# Substitutions in a nanobody designed against an Rrf2 family regulator

The target was an Rrf2 family transcriptional regulator from Allosaccharopolyspora coralli.

Target sequence: MRISTRTDYGVRALIELARANRLLSAEQIATAQHISQPFLLTLLAELRRAGLVTSQRGKNGGWSLARPAQAITIADVIRAVDGPLINVHGSRPEDIDYGSAGHGLQLVWIALRSSLREVLEHVTITDVADGTLPPSIHSRTQDDEVWHSR

Starting nanobody, numbered sequentially along the chain: QVQLVESGGGLVQAGGSLRLSCAASGFTIDDGFMGWYRQAPGKEREFVAAINLEIDKTYYADSVKGRFTISRDNAKNTVYLQMNSLKPEDTAVYYCAVQPADDTGTYRRYIYWGQGTQVTVSS

Predicted complex (target, then binder):
């Protein structure tokens, strides 16, 4: 799994909306998060289709959260802009026919998805915006070993 | 195709109760997101309550917390909104919404809306 630019910018846009707690224009969001406005507008449209943001027209219009920031997980953002957390050649892990010899690999992909969900389904936009992360995130990041790229 | 049918709306006196139902078809309510929103005349649609089906966690708008309860019945593929201690400001069209967790087949990661059911609370 790679964290896409779409996911990273999508989360940052939602953090800005959560912190402002009011309608923001796309220009205000783009400026605050250093995102190109045309690219941000594409992401905001996807986030709206997923029910994470809403827009209002008019001179006092703009963008806001469609539900509370504490009800938006990092996994919700990924699904909104990139799709399923795990995808193997366009298929869900449970739908792949590896045959009997490859069943072990299917189990590995399912286990990976389960591990991703344990982190991504339990971290909200509120958690990131406030800097009050779940204890599990702190425990997973305490050891110096996990900070090394491999 | 995803379809949502709300029921249980109606006219009720302040302090009364209603239970809204949202029967889903075209997907199974064992993962993803389901929620209730409402729209009063002349106002924007606003969040009421939701359940994250992946982790079985519920959320409520401050205005309804303690009075409304979201729940589900997987055997009936149905989500409920129990509304107690109703107030005139709860008067609105109530919409069920769902975002499936999976984007395969005919599903998309989009939010899908029901047609809405009217709730009117008289003083």
């Amino acid at each position: 799994m790679r964290i896409s630019t779409r996911t990273d910018y999508g989360v940052r846009a939602l953090i800005e909306l959560a912190r402002a707690n009011r309608l923001l224009s796309a220009e205000q969001i783009a400026t605050a998060q250093h995102i190109s406005q045309p690219f941000l507008l594409t992401l905001l449209a996807e986030l709206r289709r997923a029910g994470l943001v809403t827009s209002q027209r008019g001179k006092n219009g703009g963008w806001s959260l469609a539900r509370p920031a504490q009800a938006i997980t990092i996994a919700d953002v990924i699904r909104a802009v990139d799709g399923p957390l795990i995808n193997v050649h366009g298929s869900r892990p449970e739908d792949i026919d590896y045959g009997s010899a490859g069943h072990g690999l299917q189990l590995v992909w399912i286990a990976l998805r389960s591990s991703l969900r344990e982190v991504l389904e339990h971290v909200t936009i509120t958690d990131v915006a406030d800097g009050t992360l779940p204890p599990s995130i702190h425990s997973r990041t305490q050891d110096d070993e996990v900070w090394h790229s491999r | 195709q995803v379809q949502l049918v709300e029921s249980g709306g109606g006219l009720v006196q302040a302090g009364g109760s209603l239970r809204l139902s949202c029967a889903a078809s075209g997907f199974t309510i064992d993962d993803g997101f389901m929620g209730w929103y409402r729209q009063a005349p002349g106002k924007e649609r606003e969040f009421v309550a939701a359940i994250n089906l992946e982790i079985d966690k519920t959320y409520y708008a401050d205005s309804v917390k303690g009075r409304f309860t979201i729940s589900r019945d997987n055997a009936k593929n149905t989500v409920y909104l129990q509304m107690n201690s109703l107030k005139p400001e709860d008067t609105a069209v109530y919409y069920c919404a769902v975002q499936p967790a999976d984007d395969t087949g005919t599903y998309r990661r989009y939010i899908y809306w029901g047609q809405g059911t009217q709730v009117t609370v008289s003083s």

All structures were computed models, and the binding outcomes were predicted from them, not measured.

## Round 1. Arginine in place of Tyr110

Arginine was put in place of the binder's Tyr110, a CDR3 residue that rested against target Arg49. Predicted binding was much weaker than for the starting design, which remained the reference, the best design so far. The variant could not be placed reliably, but trading an aromatic ring for a positive charge beside Arg49 probably turned packing into repulsion.

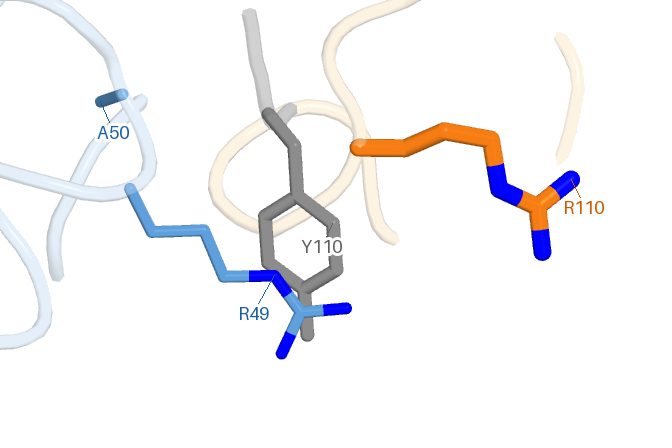
Arginine in place of Tyr110 near target Arg49 and Ala50, with the old side chain gray, the new one orange and target residues blue. In every panel, a dashed line is a polar contact in that particular model; some don't hold up in repeat predictions, and the text doesn't count them.

## Round 2. Arginine in place of Glu54

In CDR2, Glu54 formed a salt bridge with target Arg117 while lying against the like-charged Glu121. With arginine in its place, the binder came out behind in the prediction. No dependable structure showed the new contacts; repulsion from Arg117 may have outweighed any attraction to Glu121.

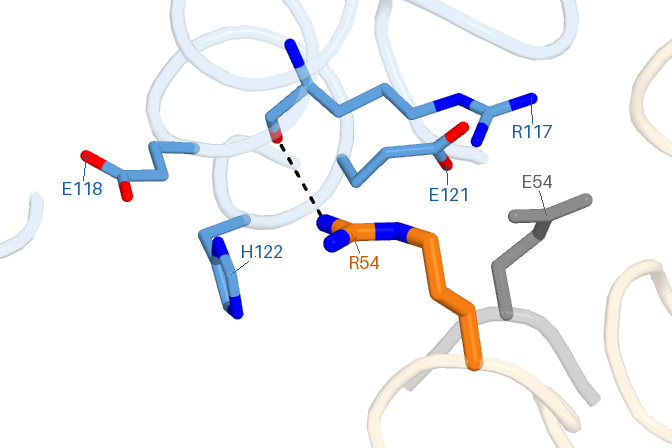
Arginine in place of Glu54, with target Arg117, Glu118, Glu121 and His122.

## Round 3. Aspartate in place of Gln99

Aspartate was tried in place of Gln99, a CDR3 residue touching target Ala50. Predicted affinity was lower, and glutamine stayed. The binding geometry was uncertain, though a charged group would plausibly be costly to strip of water beside a small nonpolar residue.

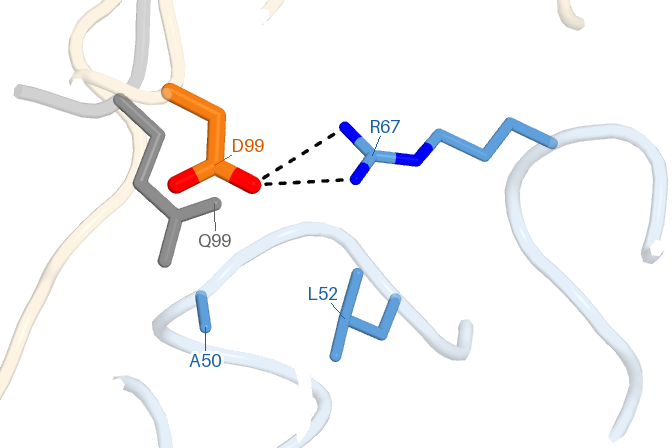
Aspartate in place of Gln99, with target Ala50, Leu52 and Arg67.

## Round 4. Glycine in place of Arg109

Arg109 of CDR3 lay against target Arg79 and Ala80. Glycine in its place left predicted binding about the same, and the reference stood.

Gly109 made a main-chain hydrogen bond to the backbone of Arg79. Elsewhere, salt bridges from binder Glu54 to target Arg117 and from binder Asp102 to target Arg92 disappeared, as did Glu54's unfavorable closeness to target Glu121. These gains and losses may have cancelled.

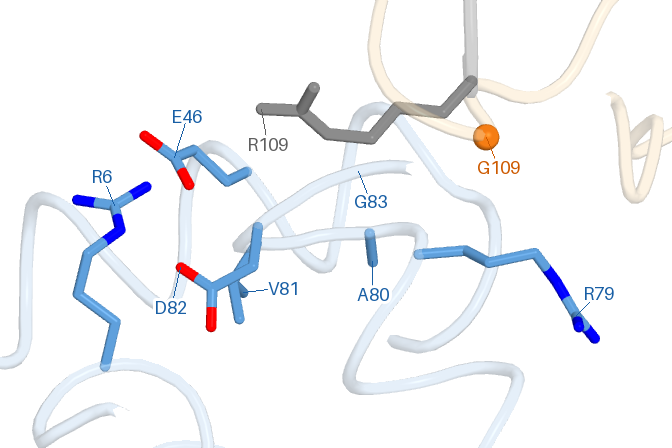
Glycine in place of Arg109, with target Arg6, Glu46 and Arg79 through Gly83.

## Round 5. Aspartate in place of Phe33

The ring of Phe33 in CDR1 leaned on target Arg67. Aspartate in its place made a far poorer predicted binder, which was set aside. No trustworthy complex emerged, but the result suggested that an opposite charge could not replace a broad aromatic surface against this arginine.

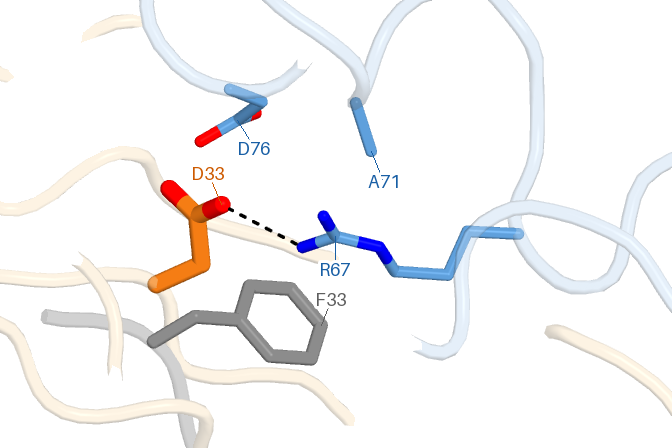
Aspartate in place of Phe33, with target Arg67, Ala71 and Asp76.

## Round 6. Glutamate in place of Arg109

Glutamate went in place of binder Arg109, the neighbor of target Arg79 and Ala80. The modelled interaction got much weaker, and the variant's contacts could not be assigned. Since glycine had been tolerated, the likely problem was the added carboxylate, perhaps repelled by target Glu46 or Asp82.

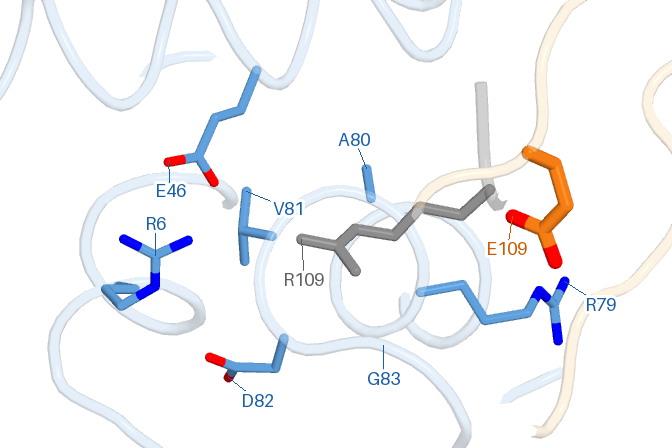
Glutamate in place of Arg109, with target Arg6, Glu46 and Arg79 through Gly83.

## Round 7. Alanine in place of Ile111

Ile111 in CDR3 covered target Ala50 and Gly51, and its backbone hydrogen-bonded to that of Arg49. With alanine in its place, predicted affinity was lower. The variant's placement was unclear, but a methyl group probably covered too little of this patch of small residues.

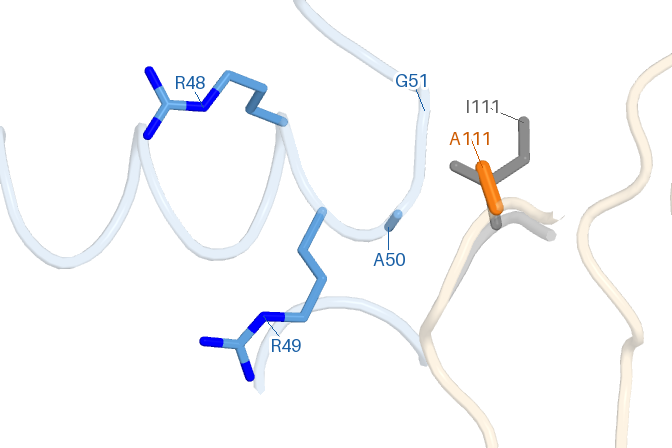
Alanine in place of Ile111, with target Arg48 through Gly51.

## Round 8. Proline in place of Tyr110

Proline was put in place of binder Tyr110, the partner of target Arg49. This variant came out far behind in the prediction, leaving the starting design as the reference. It had no reliable binding geometry. As in round 1, the aromatic ring was lost, and proline may also have distorted the backbone beside Ile111.

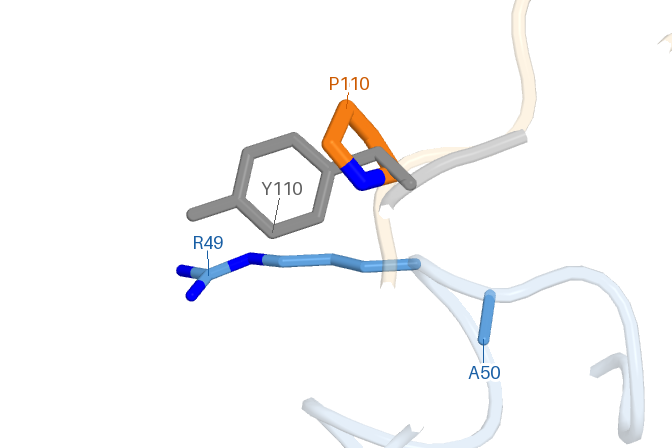
Proline in place of Tyr110, overlaid on the earlier design's pose, with target Arg49 and Ala50.

## Round 9. Glutamine in place of Tyr107

Tyr107 of CDR3 had no consistent contact with the target. With glutamine in its place, predicted binding was much stronger, and the variant became the reference.

Gln107 only grazed target Gly83 and Pro84, but the surrounding loop made new contacts. Binder Asp103 and Gly105 gained backbone hydrogen bonds to target Arg92 and Asn87, respectively, and Thr106 settled against target Gly90, while Asp102 lost its salt bridge to Arg92. Removing the bulky ring probably let the loop fit the target more closely.

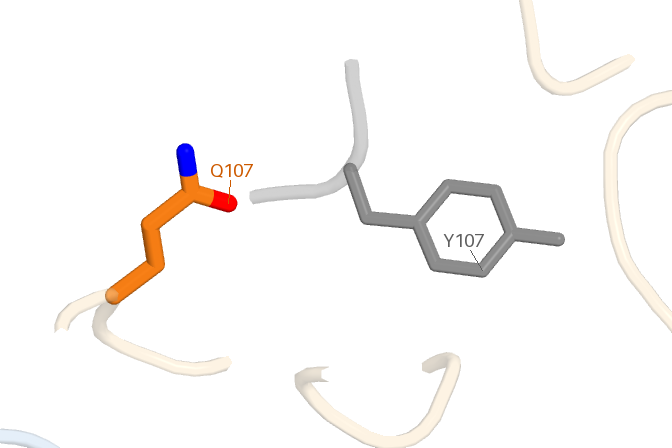
Glutamine in place of Tyr107, with the earlier binder overlaid on the variant's pose and no target residue near enough to draw.

## Round 10. Isoleucine in place of Thr104

Isoleucine was tried in place of Thr104, a CDR3 residue that brushed target Gly90, Ser91 and Arg92. Predicted affinity was far lower than for the new reference.

Ile104 kept only a faint contact with Arg92. Binder Asp102 now met target Pro84, but Gly105 lost its hydrogen bond to target Asn87. A larger side chain without a hydroxyl may have unsettled the loop on this polar surface.

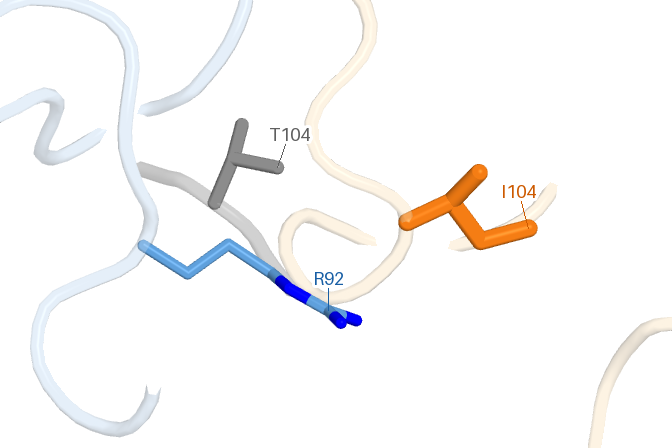
Isoleucine in place of Thr104 near target Arg92, with the earlier binder overlaid on the variant's pose.

## Round 11. Lysine in place of Arg108

Arg108 in CDR3 formed a salt bridge with target Glu46, close to the like-charged Arg6. It also touched target Ala80 and Val81 and hydrogen-bonded to the Val81 backbone. Lysine in its place gave a better predicted binder and was carried forward.

Lys108 kept the salt bridge and stayed near Arg6, but lay against Val81 and Asp82 without the hydrogen bond. Its smaller charged tip may have suited this site of mixed charges, although the contacts alone did not explain the gain.

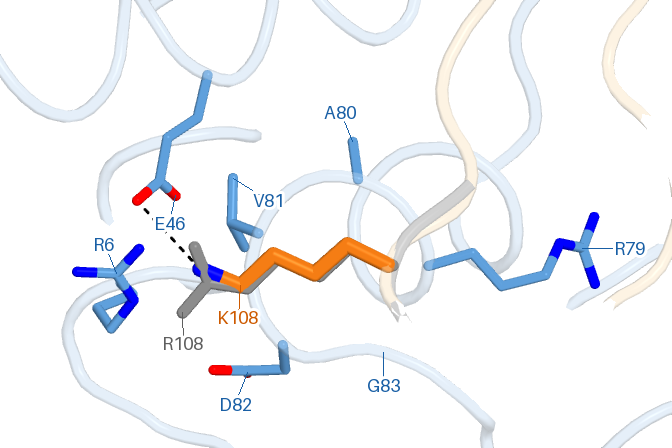
Lysine in place of Arg108, with target Arg6, Glu46 and Arg79 through Gly83.

## Round 12. Alanine in place of Arg109

Binder Arg109 now rested on target Arg79 despite their like charges, with a hydrogen bond between their backbones. With alanine in its place, the modelled interaction got weaker, so arginine stayed.

Ala109 preserved both the packing and the bond, and binder Glu54 gained contact with target Glu121, leaving no obvious cause. Glycine had been tolerated in the starting design, so the long side chain may have mattered more in the altered loop.

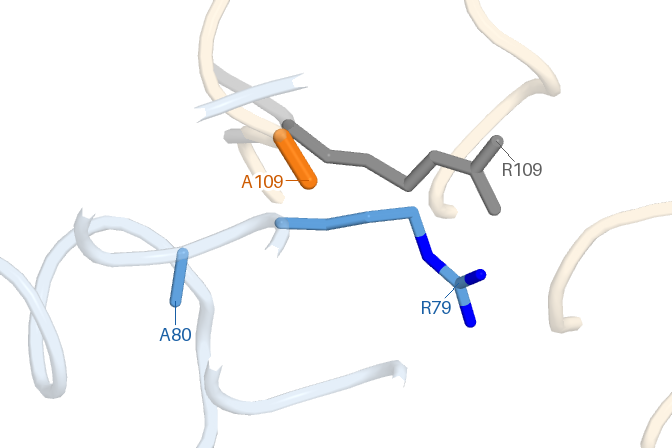
Alanine in place of Arg109, with target Arg79 and Ala80.

## Round 13. Serine in place of Thr104

Serine went in place of binder Thr104, which lightly touched target Gly90, Ser91 and Arg92. Predicted binding was weaker, and threonine was retained. Ser104 still skimmed Gly90 and Arg92 but no longer Ser91. Together with round 10, this suggested that the loop benefited from both threonine's hydroxyl and its compact branch.

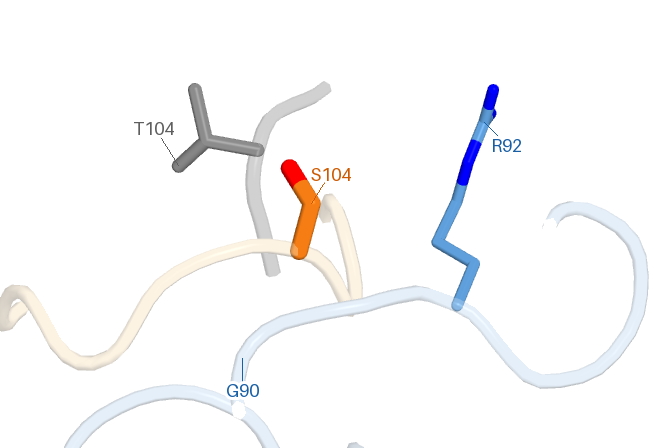
Serine in place of Thr104, with target Gly90 and Arg92.

## Round 14. Asparagine in place of Gln99

In the reference, binder Gln99 hydrogen-bonded to target Arg67 and the backbone of Ala50. With asparagine in its place, the design came out ahead in the prediction and became the reference.

Asn99 kept those bonds, and binder Glu54 came to rest against target Glu121. The shorter amide may have sacrificed less flexibility on binding. Aspartate, similar in size, had fallen behind in the starting design, which pointed to the value of a neutral group able to both donate and accept hydrogen bonds.

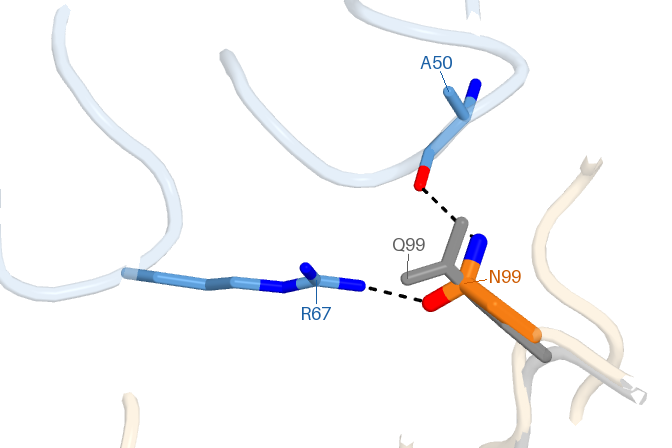
Asparagine in place of Gln99, with target Ala50 and Arg67.

## Round 15. Aspartate in place of Phe33

Aspartate was put in place of binder Phe33 in the updated reference, where the ring still lay on target Arg67. Predicted affinity was much lower, and the substitution was dropped.

Asp33 formed a salt bridge with Arg67 but sat near the target's negative Asp76. Binder Asn99 lost its hydrogen bond to Arg67, while Ile55 gained contact with target Glu121. The ion pair apparently could not make up for the repulsion, the missing ring and the broken bond.

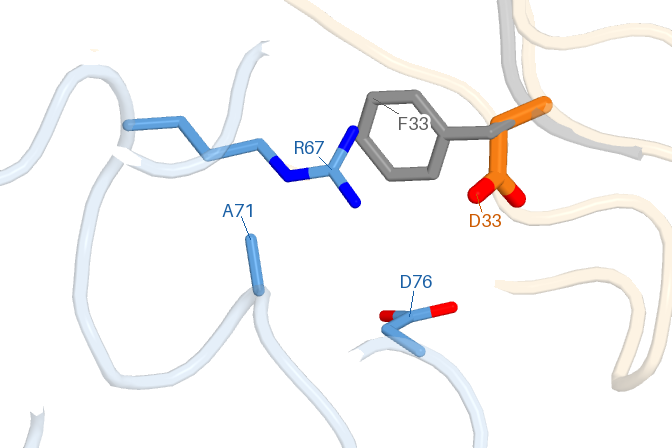
Aspartate in place of Phe33, with target Arg67, Ala71 and Asp76.

## The final design and what the target favored

The best design came from round 14 and was a far better predicted binder than the start, with a confidently modelled interface. It carried asparagine in place of Gln99, glutamine in place of Tyr107 and lysine in place of Arg108.

Final sequence: QVQLVESGGGLVQAGGSLRLSCAASGFTIDDGFMGWYRQAPGKEREFVAAINLEIDKTYYADSVKGRFTISRDNAKNTVYLQMNSLKPEDTAVYYCAVNPADDTGTQKRYIYWGQGTQVTVSS

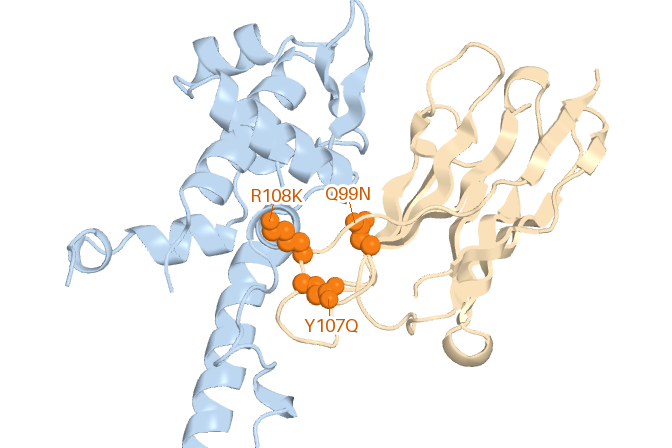
The whole final complex, with the target pale blue, the binder pale orange and side chains that differ from the start as orange spheres.

The predictions favored aromatic rings at binder positions 33 and 110, against target Arg67 and Arg49, and a substantial nonpolar side chain at 111, over Ala50 and Gly51. They also preferred a short neutral amide at 99, threonine at 104, glutamine over tyrosine at 107, lysine at 108 beside target Glu46, and arginine over alanine at 109. Backbone hydrogen bonds at 103, 105, 109 and 111 held CDR3 to the target in the model. Binder Glu44, Phe47, Ile55 and Tyr59 added packing but were never varied.

Although the target surface was rich in arginine, the predictions disfavored new acidic residues at 33, 99 and 109, as well as arginine at 54 and arginine or proline at 110. Overall, they favored packing against the target's arginines and fitting CDR3 closely over simply adding opposite charges.